The starting design is a 64-residue minibinder whose two helices, joined by a short loop, lie against a putative Crp/Fnr family transcriptional regulator from Variovorax.

Target sequence: MYLHTLVADLPHADRTALDEASELRAYQCDETVLASGEWTDRVYCVASGLLQVVSHGRAGGADVVTDLICQHDFFLGPSLSESRYQAKHTLVAAEASSVYLIPVAALRGLCEQYPQMALKLLGMAIERTRAMRGQLGLG

Starting binder sequence: MSKEEKKEKKLKKLAKQLLDALKKNEKLYDAVADYFEEGDGDLEDEIDEALEEFEKVEKELENL

Modelled complex:
């Protein structure tokens, strides 16, 4: 299952190029995948396991889990408009996990070339936003 | 230009609109961080606005 749902309909050359540009990385339970304040040029997709999206409270305040990223889902905090971004949230492995680290520029380029891929990504963003509403208890 | 070329152009324009809509998602995540860090904002309104924008664009695509 790697990225097959999002990219399964693309030509082999494009799928291969994205796979070669991407890294599959393993994380232990409680390991930080992306720290708030860190600059990154990657989008994160869960191959297996579970990630928590954590918002940090006021100085000295409690951290809050605002979203859960399940297998085959993406962390979609970045807009994809720029090749790198500064993380506003921390991503933490809630259990032993494997995560694809996908270049933002490569993902954006494919979305610009293949509108069907952009539509699939928007659908994932909608589901993540609905899940966040539920996680926060907003009514 | 052929029917297929006109449809492809519409889809590419819509793909750009879809990517621009993801800017709203980024602003939502920023607003969530600010809410917990500073206690500011109306988080429910930001979530509702983002969902409305995303769903509007999705419906436009379904009519292609």
């Amino acid at each position: 299952m790697y990225l097959h749902t999002l990219v399964a309909d693309l030509p082999h050359a494009d799928r291969t190029a994205l796979d070669e540009a991407s890294e599959l990385r393993a994380y232990q339970c409680d390991e930080t995948v992306l720290a708030s304040g860190e600059w990154t040029d990657r989008v994160y997709c869960v191959a297996s396991g579970l990630l928590q999206v954590v918002s940090h409270g006021r100085a000295g305040g409690a951290d809050v889990v605002t979203d859960l990223i399940c297998q085959h889902d993406f962390f979609l905090g970045p807009s994809l408009s720029e090749s790198r971004y500064q993380a506003k949230h921390t991503l933490v492995a809630a259990e032993a996990s494997s995560v694809y680290l996908i270049p933002v520029a490569a993902l954006r380029g494919l979305c610009e070339q293949y509108p069907q891929m952009a539509l699939k990504l928007l659908g994932m963003a909608i589901e993540r936003t609905r899940a966040m509403r539920g996680q926060l208890g907003l009514g | 230009m052929s029917k297929e070329e006109k449809k492809e152009k519409k889809l590419k324009k819509l793909a750009k609109q879809l990517l621009d809509a993801l800017k709203k998602n980024e602003k939502l995540y920023d607003a969530v961080a600010d809410y917990f860090e500073e206690g500011d904002g109306d988080l429910e309104d930001e979530i509702d606005e983002a969902l409305e924008e995303f769903e509007k664009v999705e419906k436009e695509l379904e009519n292609l």

On the binder's first helix, Leu11, Leu18, Leu19 and Leu22 cover a helical stretch of the target from Cys111 to Leu122, while Tyr29 hydrogen-bonds to target Asp67. Phe36, in the binder's loop, rests against target Ser55, Val64, Thr66 and Leu136. The second helix runs back along the target, pairing acidic side chains with its Arg133 and Arg130 and nonpolar ones with its Ile126, Leu122 and Leu119.

All structures here are models, and the changes in binding are computed estimates that no experiment has tested. Each variant is built on and compared with the best design so far, called the template.

## Asp30, Glu37 and Leu61

Mutating aspartate 30 to glutamate, glutamate 37 to tryptophan and leucine 61 to aspartate makes predicted affinity fall sharply. In the template, Asp30 only grazes target Lys88, and Glu37 the segment from His56 to Arg58, whereas Leu61 lies against target Leu119. The variant cannot be placed reliably. A charge at that nonpolar contact is a plausible cause, though the mutations are not separated.

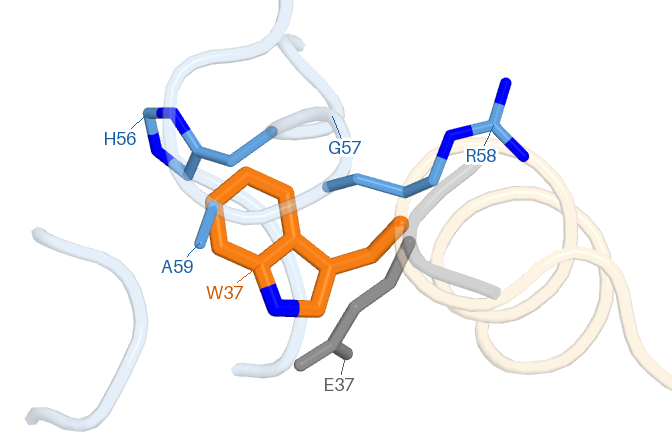
Glutamate 37 to tryptophan, laid onto the template's pose, with the old side chain gray, the new one orange and target His56 to Ala59 blue. In every panel, a dashed line is a polar contact in that particular model; the text counts only contacts that most of the models share.

## Glu26

With glutamate 26 changed to histidine, predicted affinity holds about level, and the template stays. Both side chains reach from the first helix to target Pro78 and Ser79. Histidine replaces the hydrogen bond to Ser79 with bonds to the backbone of Gly77 and Ser79, suggesting that this target loop accepts different polar partners.

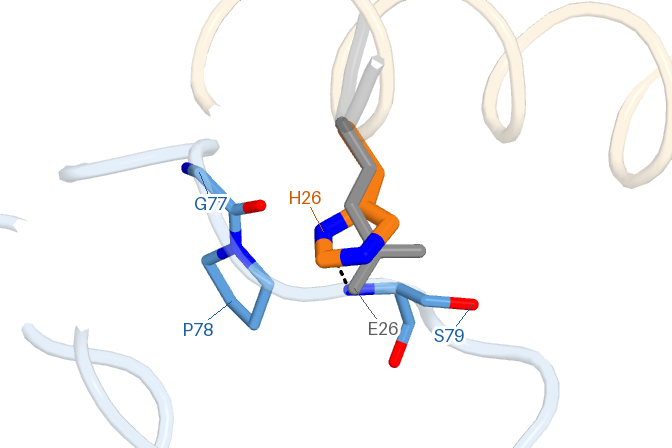
Glutamate 26 to histidine beside target Gly77, Pro78 and Ser79.

## Ile47, Asp48 and Glu58

Isoleucine 47 to leucine, aspartate 48 to glutamate and glutamate 58 to methionine come together on the second helix, and predicted affinity falls. Originally, Ile47 leans on target Arg133, Asp48 forms a salt bridge with it, and Glu58 meets target Ile126. The variant yields no dependable binding arrangement, so its contacts cannot explain the loss.

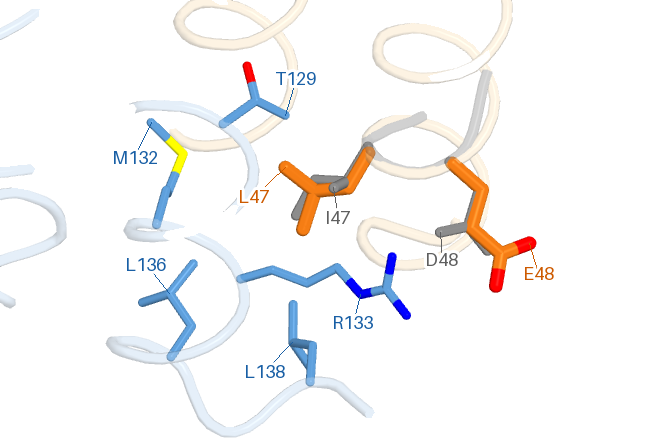
Isoleucine 47 to leucine and aspartate 48 to glutamate near target Thr129, Met132 and Arg133.

## Lys12

Changing lysine 12 to glutamate leaves predicted affinity essentially unchanged, and the mutation is not kept. Neither residue makes a lasting contact with the target, which probably explains why this first-helix position tolerates a charge reversal.

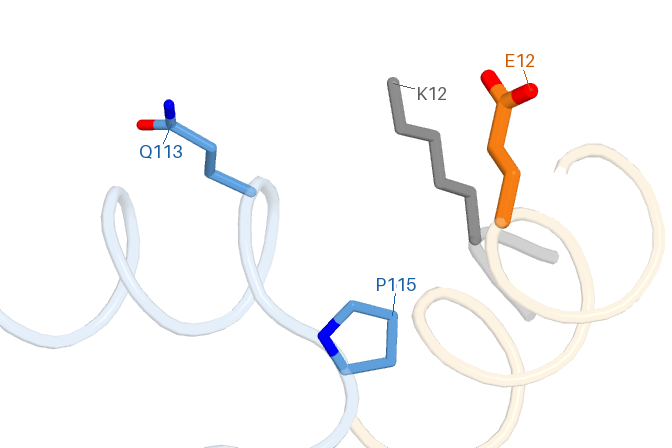
Lysine 12 to glutamate, with target Gln113 and Pro115.

## Leu22

When leucine 22 is mutated to arginine, predicted affinity falls steeply. The leucine sits on the first helix against target Leu121, and with arginine the binder has no reliable placement. Since the mutation stands alone, it suggests that a long, charged side chain fits this hydrophobic site poorly.

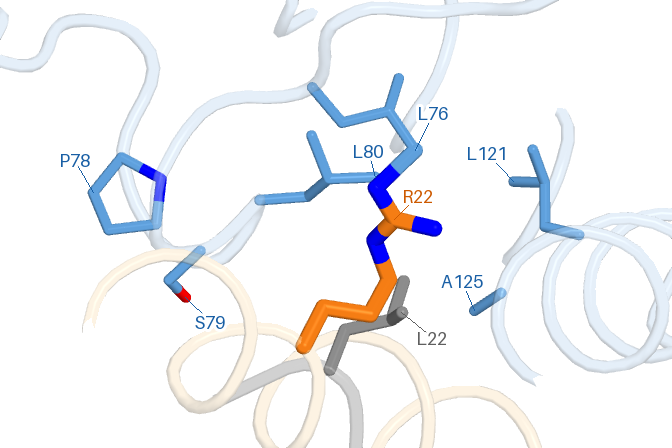
Leucine 22 to arginine among target Leu76, Leu80, Leu121 and Ala125.

## Phe36

Mutating phenylalanine 36 to glutamate makes predicted affinity rise sharply, and this variant becomes the template. Phenylalanine touched target Ser55, Val64, Thr66 and Leu136 and shared a backbone hydrogen bond with target Arg58. Glutamate keeps only Val64. The binder shifts, bringing its Leu11 against target Glu112, Gln113 and Tyr114 while several other first-helix contacts lapse. The local contacts do not explain the gain, though releasing the loop may allow a better overall fit.

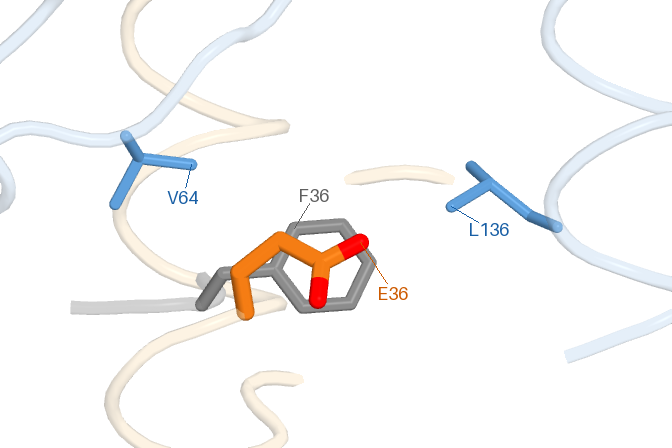
Phenylalanine 36 to glutamate near target Val64 and Leu136, with the old binder laid onto the new pose.

## Lys23, Asp40 and Phe54

With lysine 23 to glutamate, aspartate 40 to tryptophan and phenylalanine 54 to arginine, predicted affinity rises, and all three are carried forward. Position 23 stays against target Ser79. In the loop, Asp40 scarcely reached target Arg58, whereas tryptophan lies on target Arg133 and Leu138. Phe54 covered target Leu122, Ala125 and Ile126, while arginine runs along Leu119, Leu122 and Gly123 and hydrogen-bonds to the Leu119 backbone.

Arginine's aliphatic stem and polar tip may suit this helical surface, but the binder shifts again and no single mutation can take the credit.

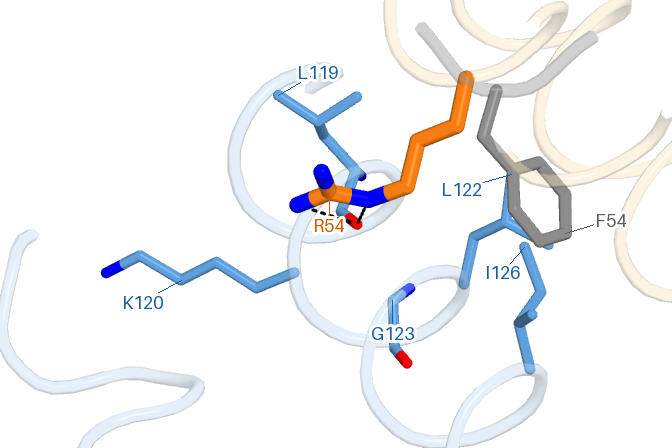
Phenylalanine 54 to arginine by target Leu119, Leu122 and Gly123, with the old binder laid onto the new pose.

## Glu26, Tyr29, Glu44 and Leu61

This variant combines glutamate 26 to aspartate, tyrosine 29 to phenylalanine, glutamate 44 to arginine and leucine 61 to isoleucine. Predicted affinity falls. The shorter Asp26 keeps target Pro78 but loses Leu76, and Phe29 lacks the hydroxyl for bonding to target Asp67. Arg44 gives up the salt bridge to target Arg133, and Ile61 only brushes target Pro115, where leucine rested. Any of these losses could contribute.

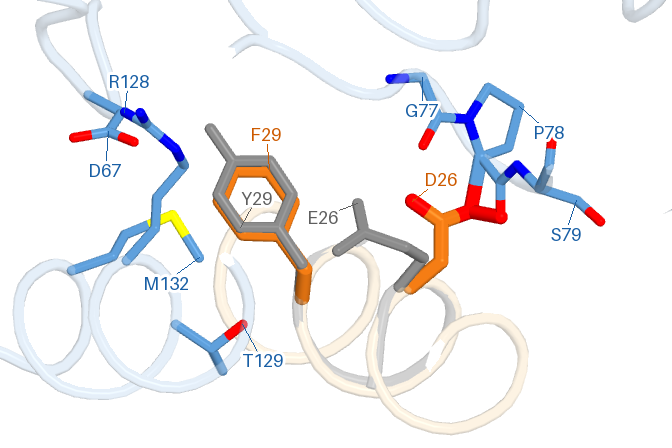
Tyrosine 29 to phenylalanine and glutamate 26 to aspartate, with target Asp67, Pro78 and Met132.

## Leu11, Trp40, Leu51 and Arg54

Leucine 11 to tyrosine, tryptophan 40 to aspartate, leucine 51 to isoleucine and arginine 54 to aspartate bring a large fall in predicted affinity. The binder moves, taking position 11 from target Pro115 to Cys111 and Glu112, and position 51 from target Ile126 to Arg133. Asp40 loses the tryptophan's packing, while Asp54 touches only target Ile126 and makes no backbone bond. Short acids seem poor substitutes here, although the shift obscures individual effects.

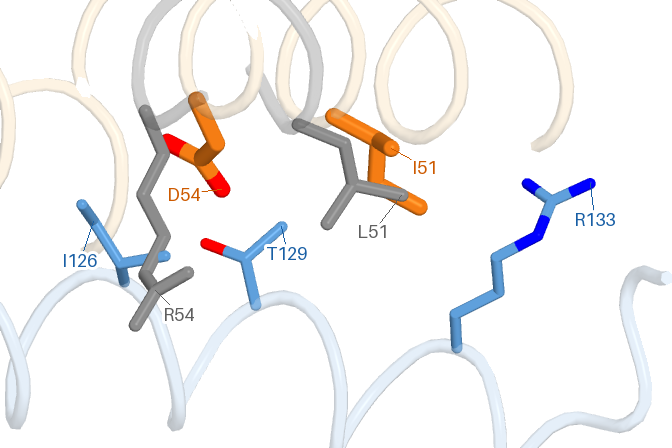
Arginine 54 to aspartate and leucine 51 to isoleucine near target Ile126, Thr129 and Arg133, with the old binder laid onto the new pose.

## Leu18, Tyr29, Asp34 and Trp40

After leucine 18 to isoleucine, tyrosine 29 to phenylalanine, aspartate 34 to glutamate and tryptophan 40 to glutamine, predicted affinity falls. Ile18 retains the leucine's partners and adds target Leu122, and position 34 remains marginal. Gln40 keeps target Arg133 but loses Leu138. Phe29 again forfeits the bond to target Asp67, which hints that the hydroxyl matters.

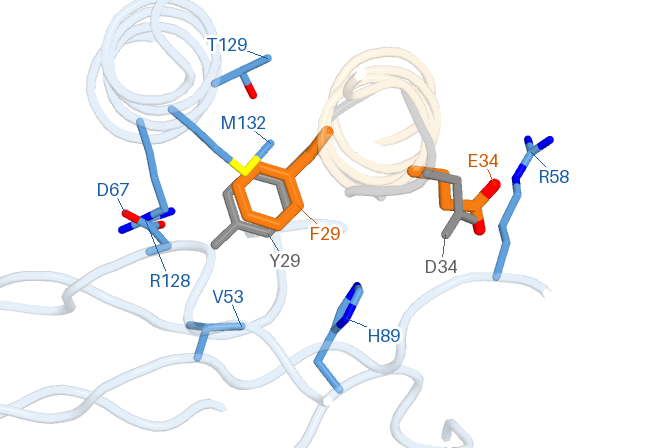
Tyrosine 29 to phenylalanine and aspartate 34 to glutamate, with target Arg58, Asp67 and Met132.

## Asp30, Val32, Glu44 and Glu58

Changing aspartate 30 to asparagine, valine 32 to isoleucine, glutamate 44 to aspartate and glutamate 58 to lysine makes predicted affinity rise, giving a new template. Asn30 rests on target His89, giving up the aspartate's hydrogen bond to it and its contact with Lys88. The larger Ile32 reaches target Arg133 as well as Met132. Asp44 preserves the salt bridge to Arg133, and Lys58 stays on target Leu119.

Binder Ile47 also gains contact with Arg133 as Trp40 loses it. Repacking around this target arginine may help, but the gain belongs to the set.

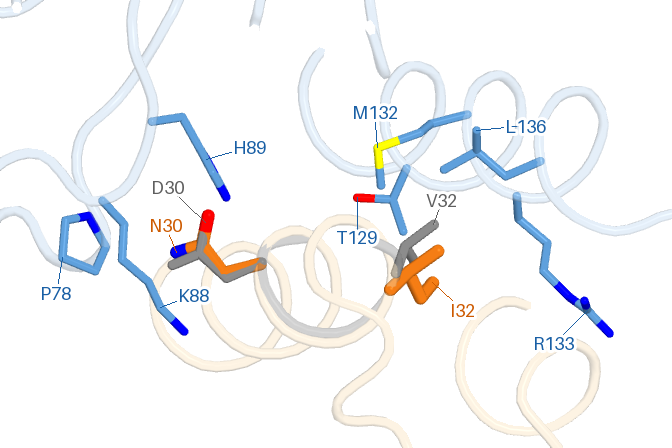
Valine 32 to isoleucine and aspartate 30 to asparagine by target Lys88, His89, Met132 and Arg133.

## Leu61

Leucine 61 is mutated to glutamine, and predicted affinity falls a long way. Near the end of the second helix, the leucine covers target Pro115 and Leu119, and with glutamine no trustworthy complex emerges. The site appears to need a nonpolar side chain, consistent with the earlier variant carrying aspartate here.

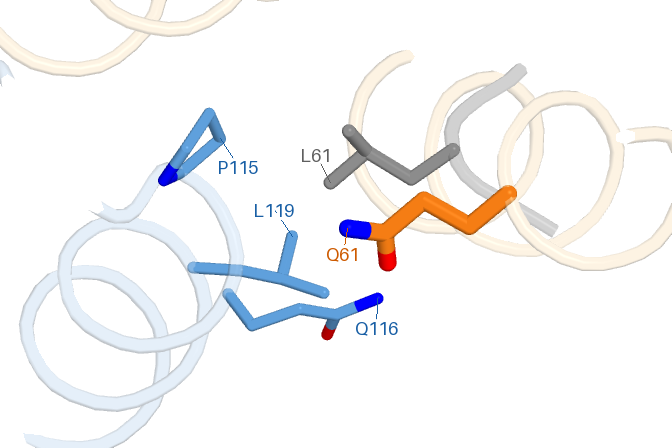
Leucine 61 to glutamine, laid onto the template's pose beside target Pro115, Gln116 and Leu119.

## Glu23, Ala33, Asp34 and Ile47

For glutamate 23 to asparagine, alanine 33 to histidine, aspartate 34 to proline and isoleucine 47 to methionine, the result is a fall in predicted affinity. Asn23 trades a hydrogen bond to target Ser79 for bonds to Ser81 and the Leu80 backbone. His33 leaves target Met132 for the His56 backbone, and Met47 keeps the isoleucine's partners. Pro34 loses the bond to target His89 and meets Ser55, Val64 and Thr66. Lacking an amide hydrogen, proline may also disturb the end of the first helix.

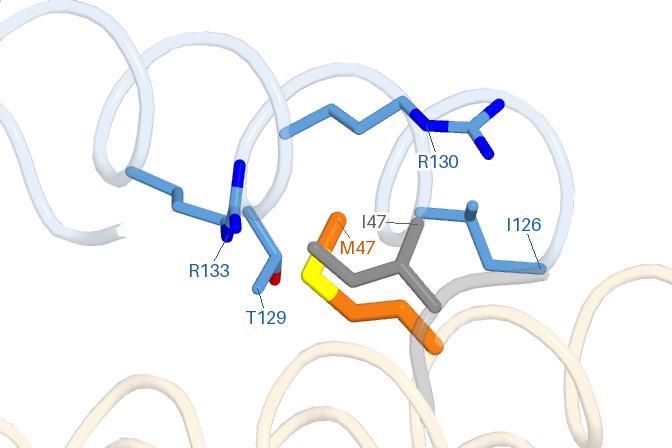
Isoleucine 47 to methionine beside target Thr129, Arg130 and Arg133.

## Leu51

Mutation of leucine 51 to methionine makes little difference to predicted affinity, so leucine remains. Methionine preserves the contact with target Ile126 and extends to Glu127, and binder Asp48 regains a salt bridge to target Arg130. These additions apparently bring no net benefit.

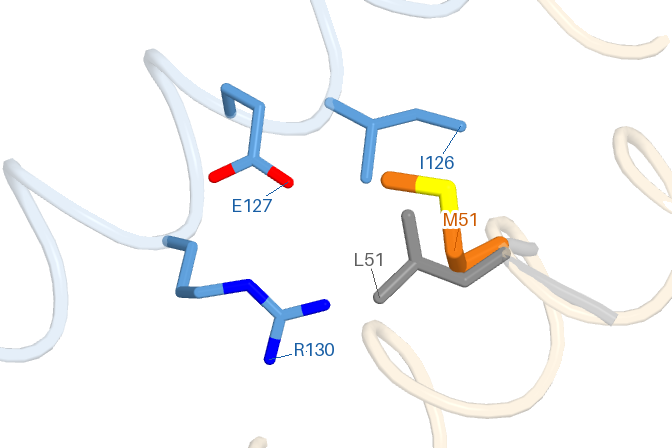
Leucine 51 to methionine near target Ile126, Glu127 and Arg130.

## Leu11, Glu26 and Ile47

When leucine 11 to tyrosine is combined with glutamate 26 to tryptophan and isoleucine 47 to glutamine, predicted affinity falls. Tyr11 stays on target Pro115. Trp26 spreads across the target from Phe75 to Pro78, adding backbone hydrogen bonds, while Gln47 loses target Thr129 and bonds to the Arg130 backbone. The contacts give no clear explanation, though placing a polar amide where isoleucine packed may be costly.

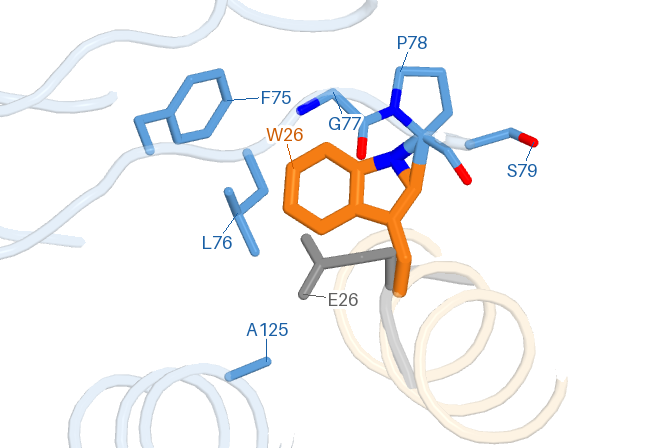
Glutamate 26 to tryptophan alongside target Phe75 to Ser79.

## Asn25, Glu26 and Leu51

Asparagine 25 to threonine, glutamate 26 to glutamine and leucine 51 to glutamate leave predicted affinity about where it was, and the template is retained. Thr25 still touches target Ala125 and Ile126 but loses the hydrogen bonds to the Ala125 backbone and Thr129. Glu51 hardly reaches target Ile126. Gln26 adds contacts with target Ser79 and Leu80 and a bond to the Gly77 backbone. Either gains offset losses, or these interactions contribute little.

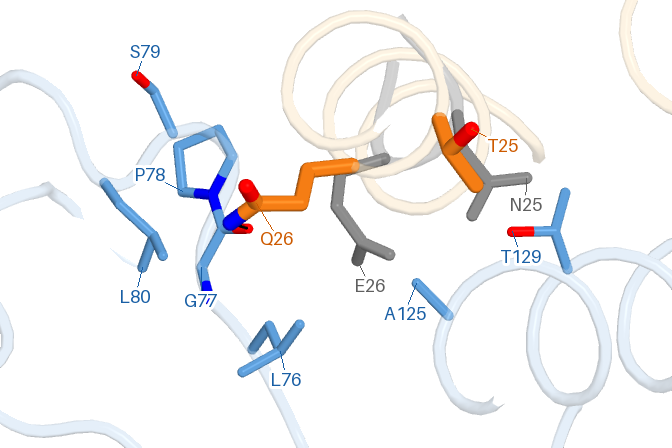
Glutamate 26 to glutamine and asparagine 25 to threonine, with target Gly77, Ala125 and Thr129.

## Asn25, Tyr29 and Ile47

With asparagine 25 to aspartate, tyrosine 29 to serine and isoleucine 47 to threonine, predicted affinity falls heavily. All three original residues meet target Thr129, and the variant's placement is uncertain. Aspartate cannot donate asparagine's bond to the target's Ala125 backbone, serine is probably too short to reach target Asp67, and threonine offers less nonpolar surface. Their separate shares are unknown.

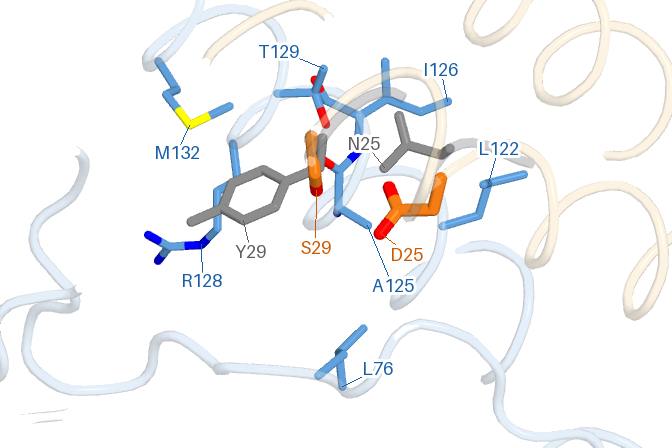
Tyrosine 29 to serine and asparagine 25 to aspartate, laid onto the template's pose near target Ala125, Thr129 and Met132.

## What the predictions favor

The best design carries Glu23, Asn30, Ile32, Glu36, Trp40, Asp44, Arg54 and Lys58. Its interface is modeled with confidence, and its predicted affinity is far above that of the start.

Final binder sequence: MSKEEKKEKKLKKLAKQLLDALEKNEKLYNAIADYEEEGWGDLDDEIDEALEEREKVKKELENL

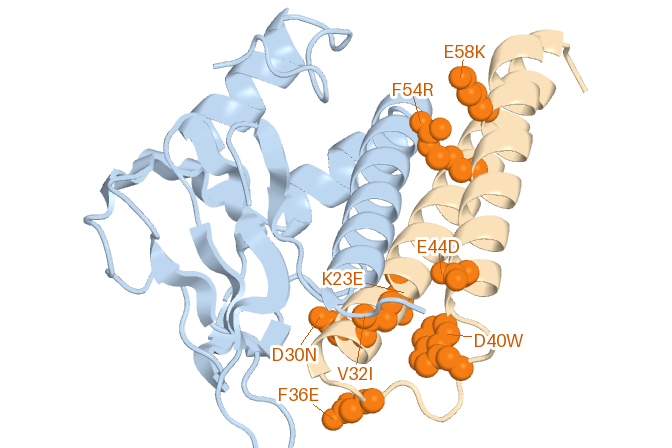
The final complex, with the target pale blue, the binder pale orange and side chains that differ from the start as orange spheres.

The predictions favor leucine at binder positions 22 and 61. The first sits among target Leu76, Leu80, Leu121 and Leu122, and the second on target Pro115 and Leu119, a patch shared with binder Leu18. At loop position 36, glutamate is strongly preferred to phenylalanine, although it ends with no steady target contact.

Combined mutations give less direct support to a tyrosine at 29 bonding to target Asp67, to isoleucines at 32 and 47 and an acid at 44 around target Arg133, and to an arginine at 54 reaching the target's Leu119 backbone. Binder positions 12 and 51 are more permissive, and 26 accepts histidine or glutamine.

The clearest things to avoid are a charge such as arginine at 22 and a polar side chain at 61. Replacing Tyr29 or Ile47 is also risky, since predicted affinity falls in every variant that does so, even when new contacts form elsewhere.